# Designing a small binder for 6-carboxy-5,6,7,8-tetrahydropterin synthase

How does a small protein hold a surface that mixes exposed backbone, greasy side chains and charges? Each hydrogen bond must compete with water, and each nonpolar group needs a partner that fits its shape. Here a 75-residue minibinder faces that problem on 6-carboxy-5,6,7,8-tetrahydropterin synthase from an unclassified Planctomycetota bacterium, possibly just one domain of the enzyme. Every structure and binding outcome below is a prediction, with no measured affinity behind it.

Target sequence: MDFTNTGSVYFSEKFEFAAMHKLWNDDFTEQRNFELFGKCANPTGHGHNYIVEITIKKPIGDNLFSIADFEKIVDDELIKVVDHKNLNVDVPEFGRTNPTVENIAAFAWSKLTGKFNPVILHCVTVWETDRTYCSYYG

Starting binder: RLYLDLLKMERIFRLFAENGEELAKLIIYSENGKIYIDFTIYESALDDDDDDDDEEYEKVFKELLSIFIKAFEEE

In silico complex, binder last:
């Protein structure tokens, strides 16, 4: 079977960042916020060690894309923006949107989309815990 | 920051045929300064005959590994 002219190669790498967040709606009582958001409704916020997996896709072929360039782009455009930050305070996009795992994934997508041209950003997956995660495909 | 990436790193390469079938997967990760490699070749990358043809398997293995290495290797 000749693999050189058909198909796609996907590359994924996992990155970590630590950030604080709170999930809260000012229109609700404290009790209602706790019922909706659980532990994430802590009024002083709390931290997570997030894992973010960035997946890019290219056709099989002779076009080169440096893993070092990929890592630098992800670091510069995403990790440095969120790592060791309070997401509610330090990231303007979360001033009016709760930094849920799905919204963090969508945010990460927005920061990285178009940055890997001609290679295509395929998926962003963010884990808040081993059991709480979201995959975002654009 | 690069040495921190080498201390804890996980890179995953996946190869899909045009029809959407996964052909191979390569995982390279580090843990406590040791490098681990897990390379999987799926039946979709082999002949329809499931016989243990070591020469075909080795040829397919080398071709798929070469595809992964060349796809993203710059240095």
């Amino acid at each position: 079977m000749d693999f050189t002219n058909t198909g796609s190669v996907y590359f994924s790498e996992k990155f970590e960042f630590a950030a604080m967040h709170k999930l809260w709606n000012d229109d609700f009582t404290e009790q209602r916020n706790f019922e909706l958001f659980g532990k994430c409704a802590n009024p002083t916020g709390h931290g997570h060690n997030y894992i973010v997996e960035i997946t890019i896709k290219k056709p099989i072929g002779d076009n080169l894309f440096s893993i070092a360039d990929f890592e630098k782009i992800v670091d510069d455009e995403l990790i440095k923006v969120v790592d060791h930050k309070n997401l509610n305070v330090d990231v303007p996009e979360f001033g009016r949107t709760n930094p849920t795992v799905e919204n963090i994934a969508a945010f990460a997508w927005s920061k990285l989309t178009g940055k890997f041209n001609p290679v295509i950003l395929h998926c962003v997956t963010v884990w808040e815990t081993d059991r709480t995660y979201c995959s975002y495909y654009g | 920051r690069l040495y921190l990436d080498l201390l804890k790193m996980e890179r995953i390469f996946r190869l899909f045929a045009e029809n959407g079938e996964e052909l191979a997967k390569l995982i390279i990760y580090s843990e406590n300064g040791k490098i681990y490699i897990d390379f999987t070749i799926y039946e979709s990358a082999l002949d329809d005959d499931d016989d243990d043809d070591d020469e075909e398997y080795e040829k397919v293995f080398k071709e798929l590994l070469s595809i992964f290495i060349k796809a993203f290797e710059e240095e």

The binder's first strand runs beside the target strand spanning Ser8 to Glu16, while its helix lies against target Phe3. Edits always refer to the binder. Each mutant is built from, and compared with, the best design so far, called the reference.

## 1. R14V, E18M and L64I

Problem: Do R14V, E18M and L64I together leave binding unchanged?

Solution: No, predicted binding falls sharply. In the reference, binder Arg14 forms a backbone hydrogen bond with target Tyr10, loop residue Glu18 grazes target Thr6 and Gly7, and helical Leu64 rests on target Phe3. The mutant cannot be placed reliably on the target, so its contacts are unknown, and we cannot assign the loss to one edit.

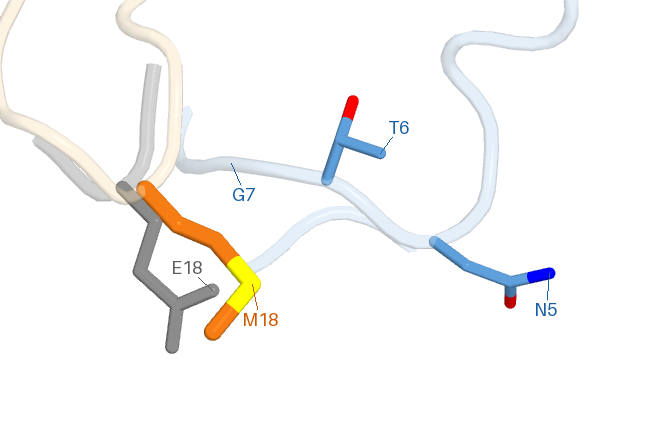
E18M near target Asn5, Thr6 and Gly7, with the old side chain in gray, the new one in orange and target residues in blue. The close-ups each come from a single predicted structure, whose polar contacts are dashed; the discussion ignores those that don't recur across predictions.

## 2. R1K

Problem: Can R1K be regarded as beneficial for engaging the target?

Solution: No, it is predicted to be inconsequential. Neither arginine nor lysine makes lasting contact from the binder's first position, and the positive charge is preserved. The reference stays.

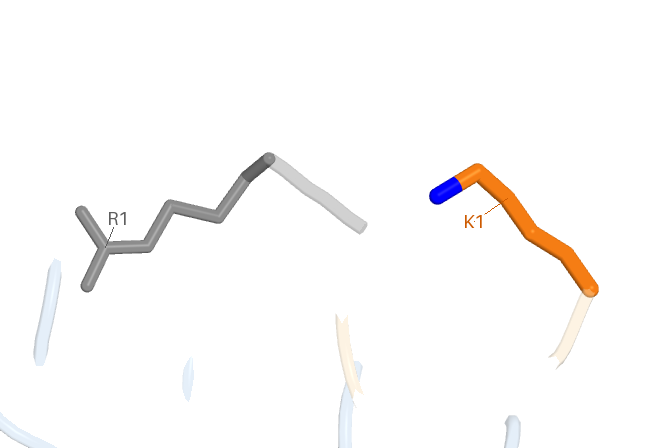
R1K, with the old binder laid onto the new pose and no target residue near enough to draw.

## 3. R14I and V60A

Problem: What verdict would you give R14I with V60A?

Solution: Unfavourable; computed binding goes down. The reference has binder Arg14 paired with target Tyr10 and helical Val60 against target Phe3, but the mutant yields no trustworthy pose. Both mutants with a branched, nonpolar residue at position 14 lose ground. That casts suspicion on replacing Arg14, although its backbone bond does not explain a side-chain preference and neither mutant isolates the edit.

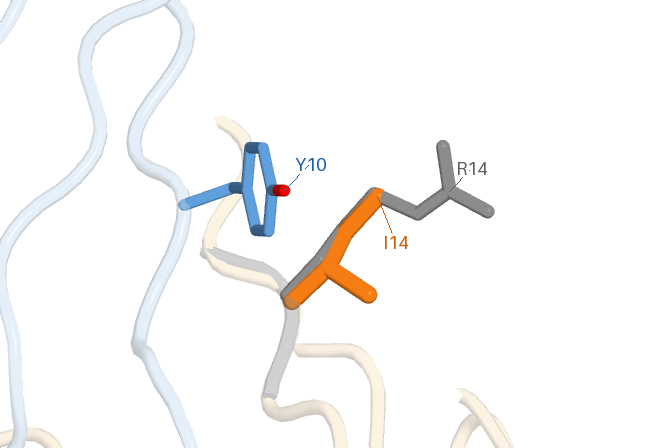
R14I beside target Tyr10.

## 4. R11N

Problem: Does R11N leave binding unchanged?

Solution: No, modelled binding drops steeply. From the binder strand, Arg11 lies against target Phe11, Glu13 and Ile67 and forms salt bridges with Glu13 and Glu71. With asparagine, no dependable complex emerges. The shorter side chain may lack the reach to cover this patch, and asparagine is also generally less suited to a strand.

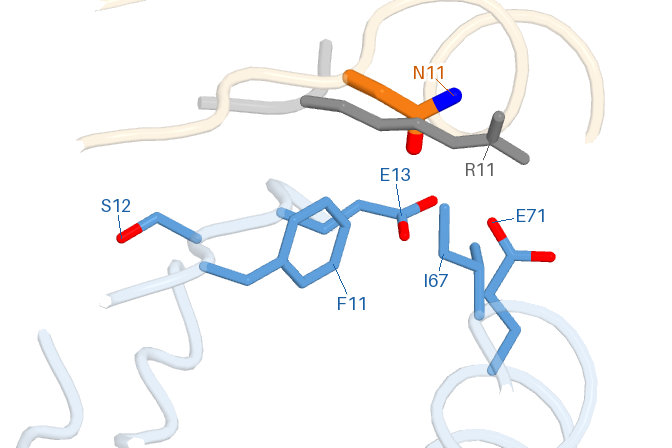
R11N among target Phe11, Glu13, Ile67 and Glu71.

## 5. L15R, A17E and A71P

Problem: Can L15R, A17E and A71P be regarded as beneficial?

Solution: No, the combination is predicted to be highly detrimental. In the reference, binder Leu15 nestles against target Val9 and Ile60, Ala17 skims target Gly7, and Ala71 lightly touches the target around Val9 and Lys58. The mutant's placement is uncertain. A charge in a greasy patch or a proline in the helix could each do harm, but this mutant cannot separate the edits.

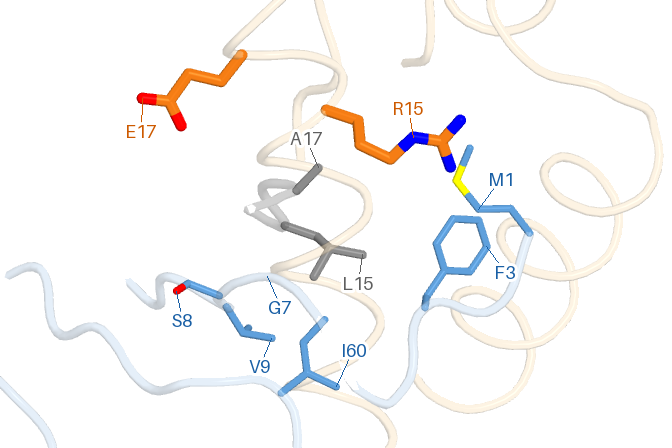
L15R and A17E, with the mutant laid onto the earlier pose near target Phe3, Gly7, Ser8, Val9 and Ile60.

## 6. L15R

Problem: What verdict would you give L15R alone?

Solution: Strongly unfavourable; predicted binding plunges. The leucine that meets target Val9 and Ile60 is gone, and again no reliable pose is found. Those nonpolar neighbours probably cannot repay the cost of taking arginine's charge out of water. This edit suffices for a large loss, which leaves A17E and A71P unjudged.

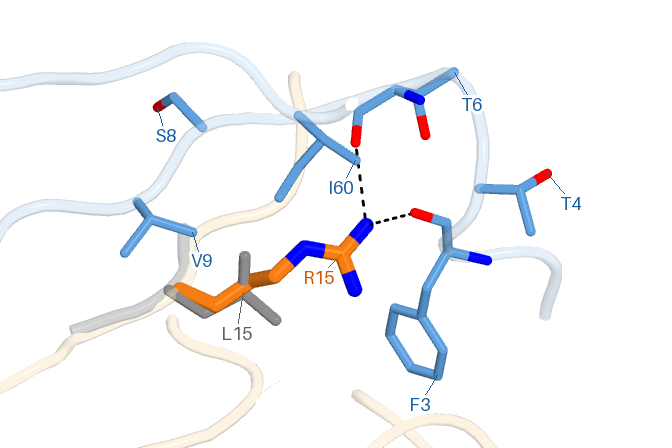
L15R near target Phe3, Val9 and Ile60.

## 7. A71Q

Problem: Does A71Q leave binding unchanged?

Solution: No, predicted binding goes up. At the end of the binder helix, alanine only brushes the target. Glutamine settles against target Val9 and Ile60 and hydrogen-bonds to Lys58 and the backbone of Gly61, while its own backbone pairs with target Phe65. Binder Glu73 also gains contact with target Leu64 and Ser66 and a backbone bond to Ile67.

An amide can both donate and accept hydrogen bonds, so it plausibly suits this polar rim and helps seat the binder's tail. This mutant becomes the reference.

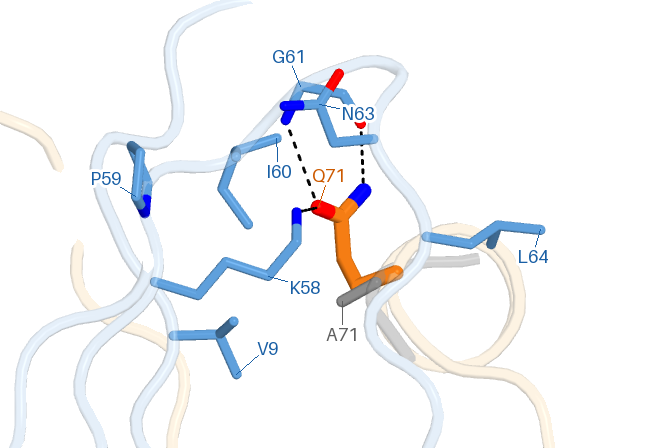
A71Q among target Val9, Lys58, Ile60 and Gly61.

## 8. F16I, E73P and E74Y

Problem: Can F16I, E73P and E74Y be regarded as beneficial?

Solution: Yes, together they are predicted to be beneficial. In the binder strand, Ile16 keeps phenylalanine's backbone bond to target Ser8 and its packing on Tyr10. In the tail, Pro73 retains contact with target Leu64 and the backbone bond to Ile67, but gives up Glu73's links to Phe65 and Ser66. Tyr74 keeps the backbone bond to target Ala68, adds one to Ile67 and lies against both.

Elsewhere, binder Phe72 gains contact with target Tyr10, binder Glu75 loses its bond to target Ser66, and binder Glu63 approaches the like-charged target Asp2. A stiffer, less acidic tail that covers more nonpolar surface may explain the gain, but no single edit can claim it. All three are carried forward.

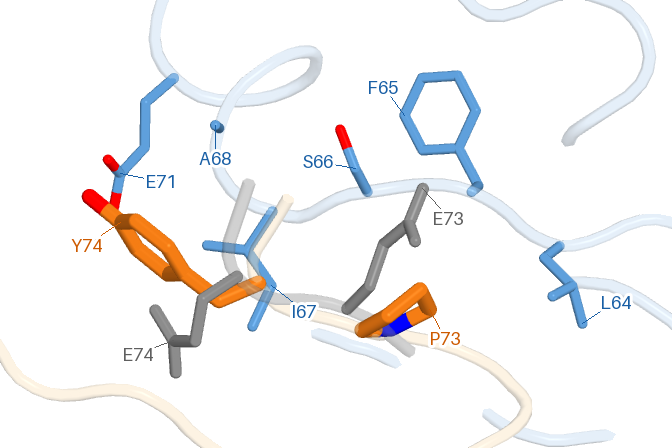
E73P and E74Y along target Leu64, Phe65, Ser66, Ile67 and Ala68.

## 9. E10Q

Problem: What verdict would you give E10Q?

Solution: Neutral; computed binding is essentially flat. In the binder strand, glutamine trades Glu10's salt bridge with target Lys14 for a hydrogen bond, preserving the packing and backbone pairing. A neutral partner apparently serves this lysine about as well. The reference keeps Glu10.

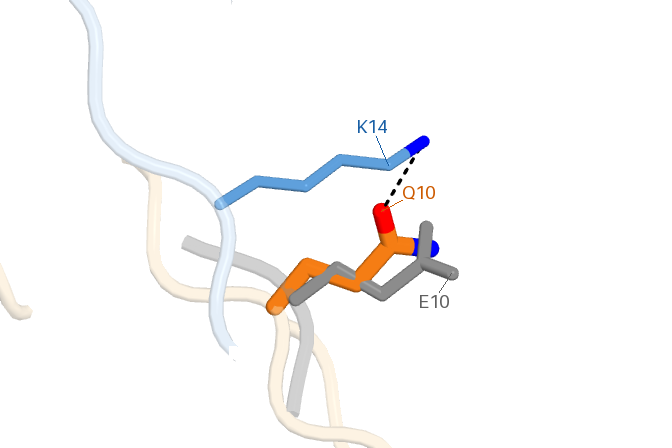
E10Q beside target Lys14.

## 10. M9L and V60A

Problem: Do M9L and V60A leave binding unchanged?

Solution: No, modelled binding improves. Just before the binder strand, Met9 makes only glancing contact with target Glu13, Lys14 and Glu71, whereas Leu9 fits against Lys14, Phe15 and Glu16. In the helix, Ala60 still touches target Phe3, as valine does.

Leucine's closer fit is a possible cause, but the edits arrive together and both enter the reference. Since V60A is tolerated here, R14I looks the likelier culprit in mutant 3, though the background differs.

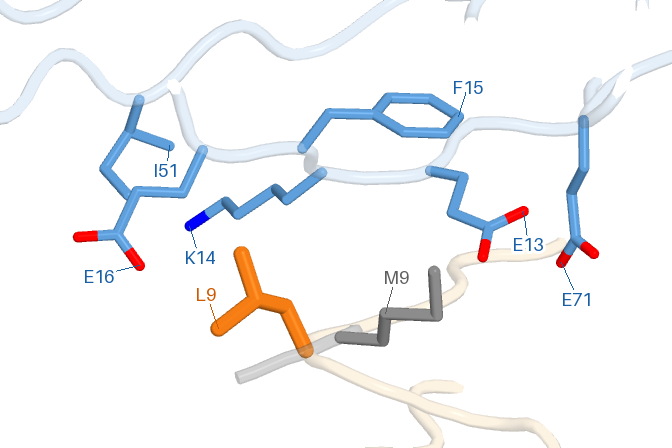
M9L near target Glu13, Lys14, Phe15 and Glu16.

## 11. R11Q

Problem: Can R11Q be regarded as beneficial?

Solution: No, it is inconsequential in the prediction. Glutamine loses arginine's salt bridges and its contact with target Ile67, yet still lies on target Phe11 and Glu13 and hydrogen-bonds to the latter. Binder Tyr74 loses some of its hold, including a hydrogen bond to target Glu71, while binder Pro73 gains contact with target Ser66.

So positive charge is dispensable here. Glutamine's extra length may explain why it fares better than asparagine, although the intervening edits could also cushion the change. Arg11 stays.

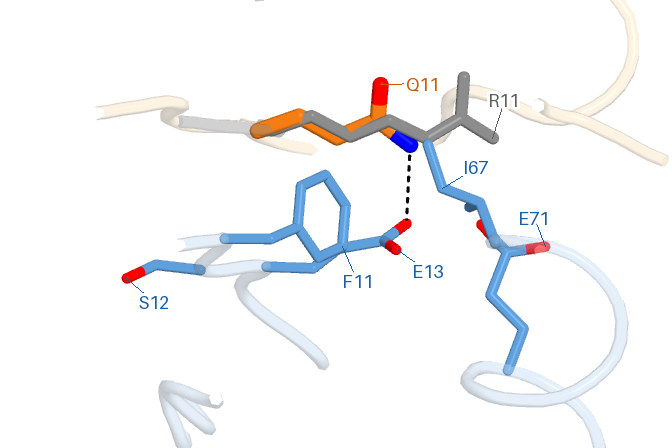
R11Q among target Phe11, Glu13, Ile67 and Glu71.

## 12. L7N and I12T

Problem: What verdict would you give L7N with I12T?

Solution: Neutral; predicted binding holds about level. Binder Leu7, in a loop, only grazes target Glu13, and asparagine makes no lasting contact. Thr12 preserves the strand's backbone bond to target Ser12. Binder Pro73 picks up target Ser66, while Leu9 loses its packing on target Lys14, Phe15 and Glu16. That this costs so little cautions us against crediting those contacts for mutant 10's gain. Neither edit is kept.

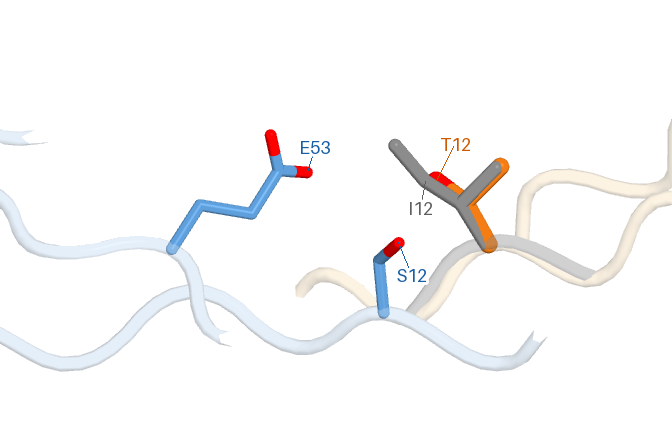
I12T near target Ser12 and Glu53.

## 13. A45G

Problem: Does A45G leave binding unchanged?

Solution: No, computed binding declines. Ala45, in a binder loop, touches target Phe3, whereas glycine merely brushes target Met1. Binder Leu9 again loses its packing, and new contacts from binder Ile12, Leu23 and Phe68 to target Ser12, Thr6 and Val9, respectively, do not compensate. Removing the methyl group probably uncovers part of the Phe3 ring and may loosen the loop. Ala45 stays.

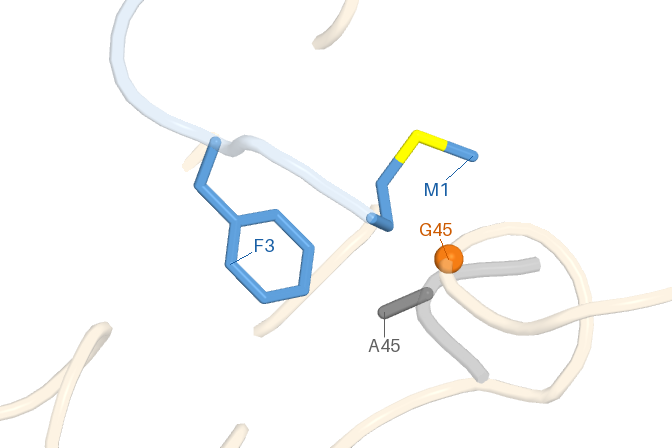
A45G near target Met1 and Phe3.

## 14. I12T

Problem: Can I12T alone be regarded as beneficial?

Solution: No, its predicted effect is negligible. The backbone bond to target Ser12 survives, and binder Leu9 lets go of the target without evident cost. Threonine, like isoleucine, branches close to the backbone and suits a strand, which may be all this position needs. The reference is unchanged.

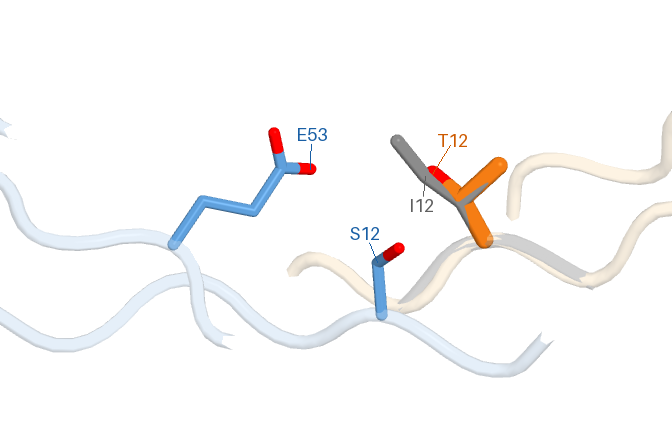
I12T alone, with target Ser12 and Glu53.

## 15. F72L

Problem: What verdict would you give F72L?

Solution: Strongly unfavourable; modelled binding falls a long way. Just past the binder helix, Phe72 sits among target Val9, Tyr10, Phe11, Ile56 and Lys58. With leucine, no convincing pose remains. Leucine is also nonpolar, so the pocket seems to need the size or flat face of the ring. Phe72 stays.

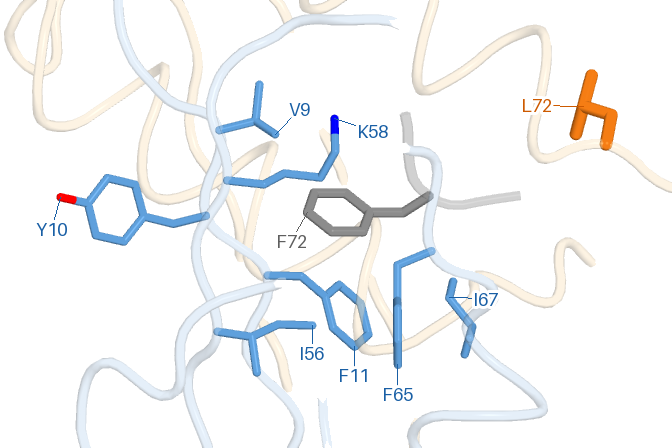
F72L, with the mutant laid onto the earlier pose among target Val9, Tyr10, Phe11, Ile56 and Lys58.

## 16. Q71N

Problem: Does Q71N leave binding unchanged?

Solution: Yes, predicted binding is about the same. Asparagine keeps the hydrogen bonds to target Lys58, Gly61 and Phe65 and the contact with Val9. It no longer reaches target Ile60, and binder Leu9 slips off target Glu16. The amide thus appears to matter more than the exact length. The reference keeps Gln71.

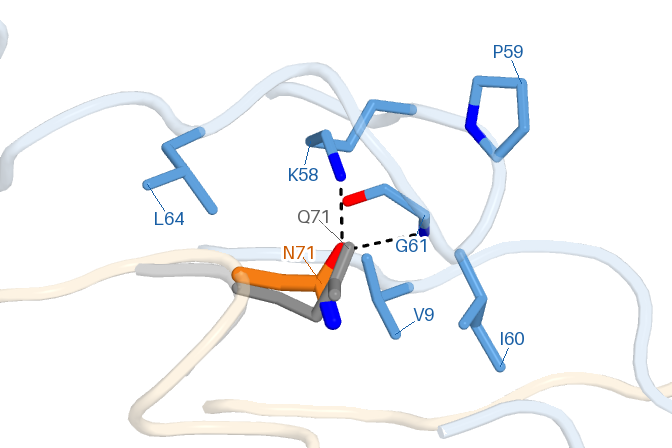
Q71N among target Val9, Lys58, Ile60 and Gly61.

## The best design and what this target wants

The best design is mutant 10, carrying M9L, F16I, V60A, A71Q, E73P and E74Y. Its interface is modelled with confidence, and it is predicted to bind far better than the starting binder.

Final binder: RLYLDLLKLERIFRLIAENGEELAKLIIYSENGKIYIDFTIYESALDDDDDDDDEEYEKAFKELLSIFIKQFPYE

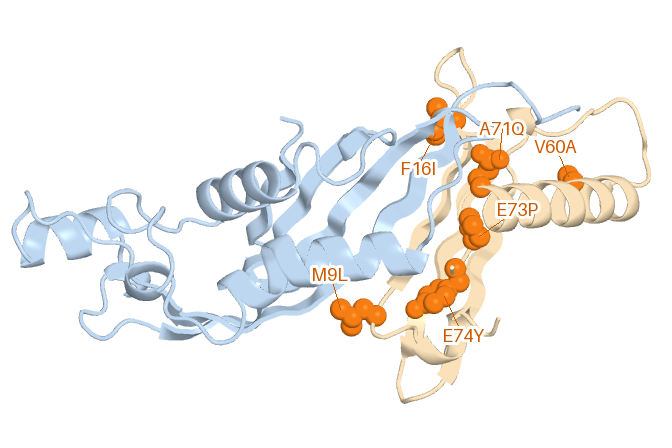
The final complex, with the target in pale blue, the binder in pale orange and side chains that differ from the start as orange spheres.

The predictions favour a binder strand, from position 10 to 16, that pairs its backbone with the target strand. Along it, they favour a long polar side chain, arginine or glutamine, at 11 and nonpolar leucine at 15. Positions 10 and 12 tolerate conservative changes, while Arg14 is best retained on less direct evidence.

Around target Phe3, the preferred design supplies a nonpolar cradle that includes binder Leu15, Ala45, Ala60, Leu64 and Ile67. At the helix end, the predictions favour an amide at 71 for target Lys58 and Gly61, then phenylalanine at 72 for the pocket beside target Phe11 and Ile56. Pro73 and Tyr74 along target Leu64 to Ala68, like Leu9, are supported only as parts of combined edits.

The changes the predictions warn against are asparagine at 11, a positive charge at 15, glycine at 45 and shrinking Phe72 to leucine.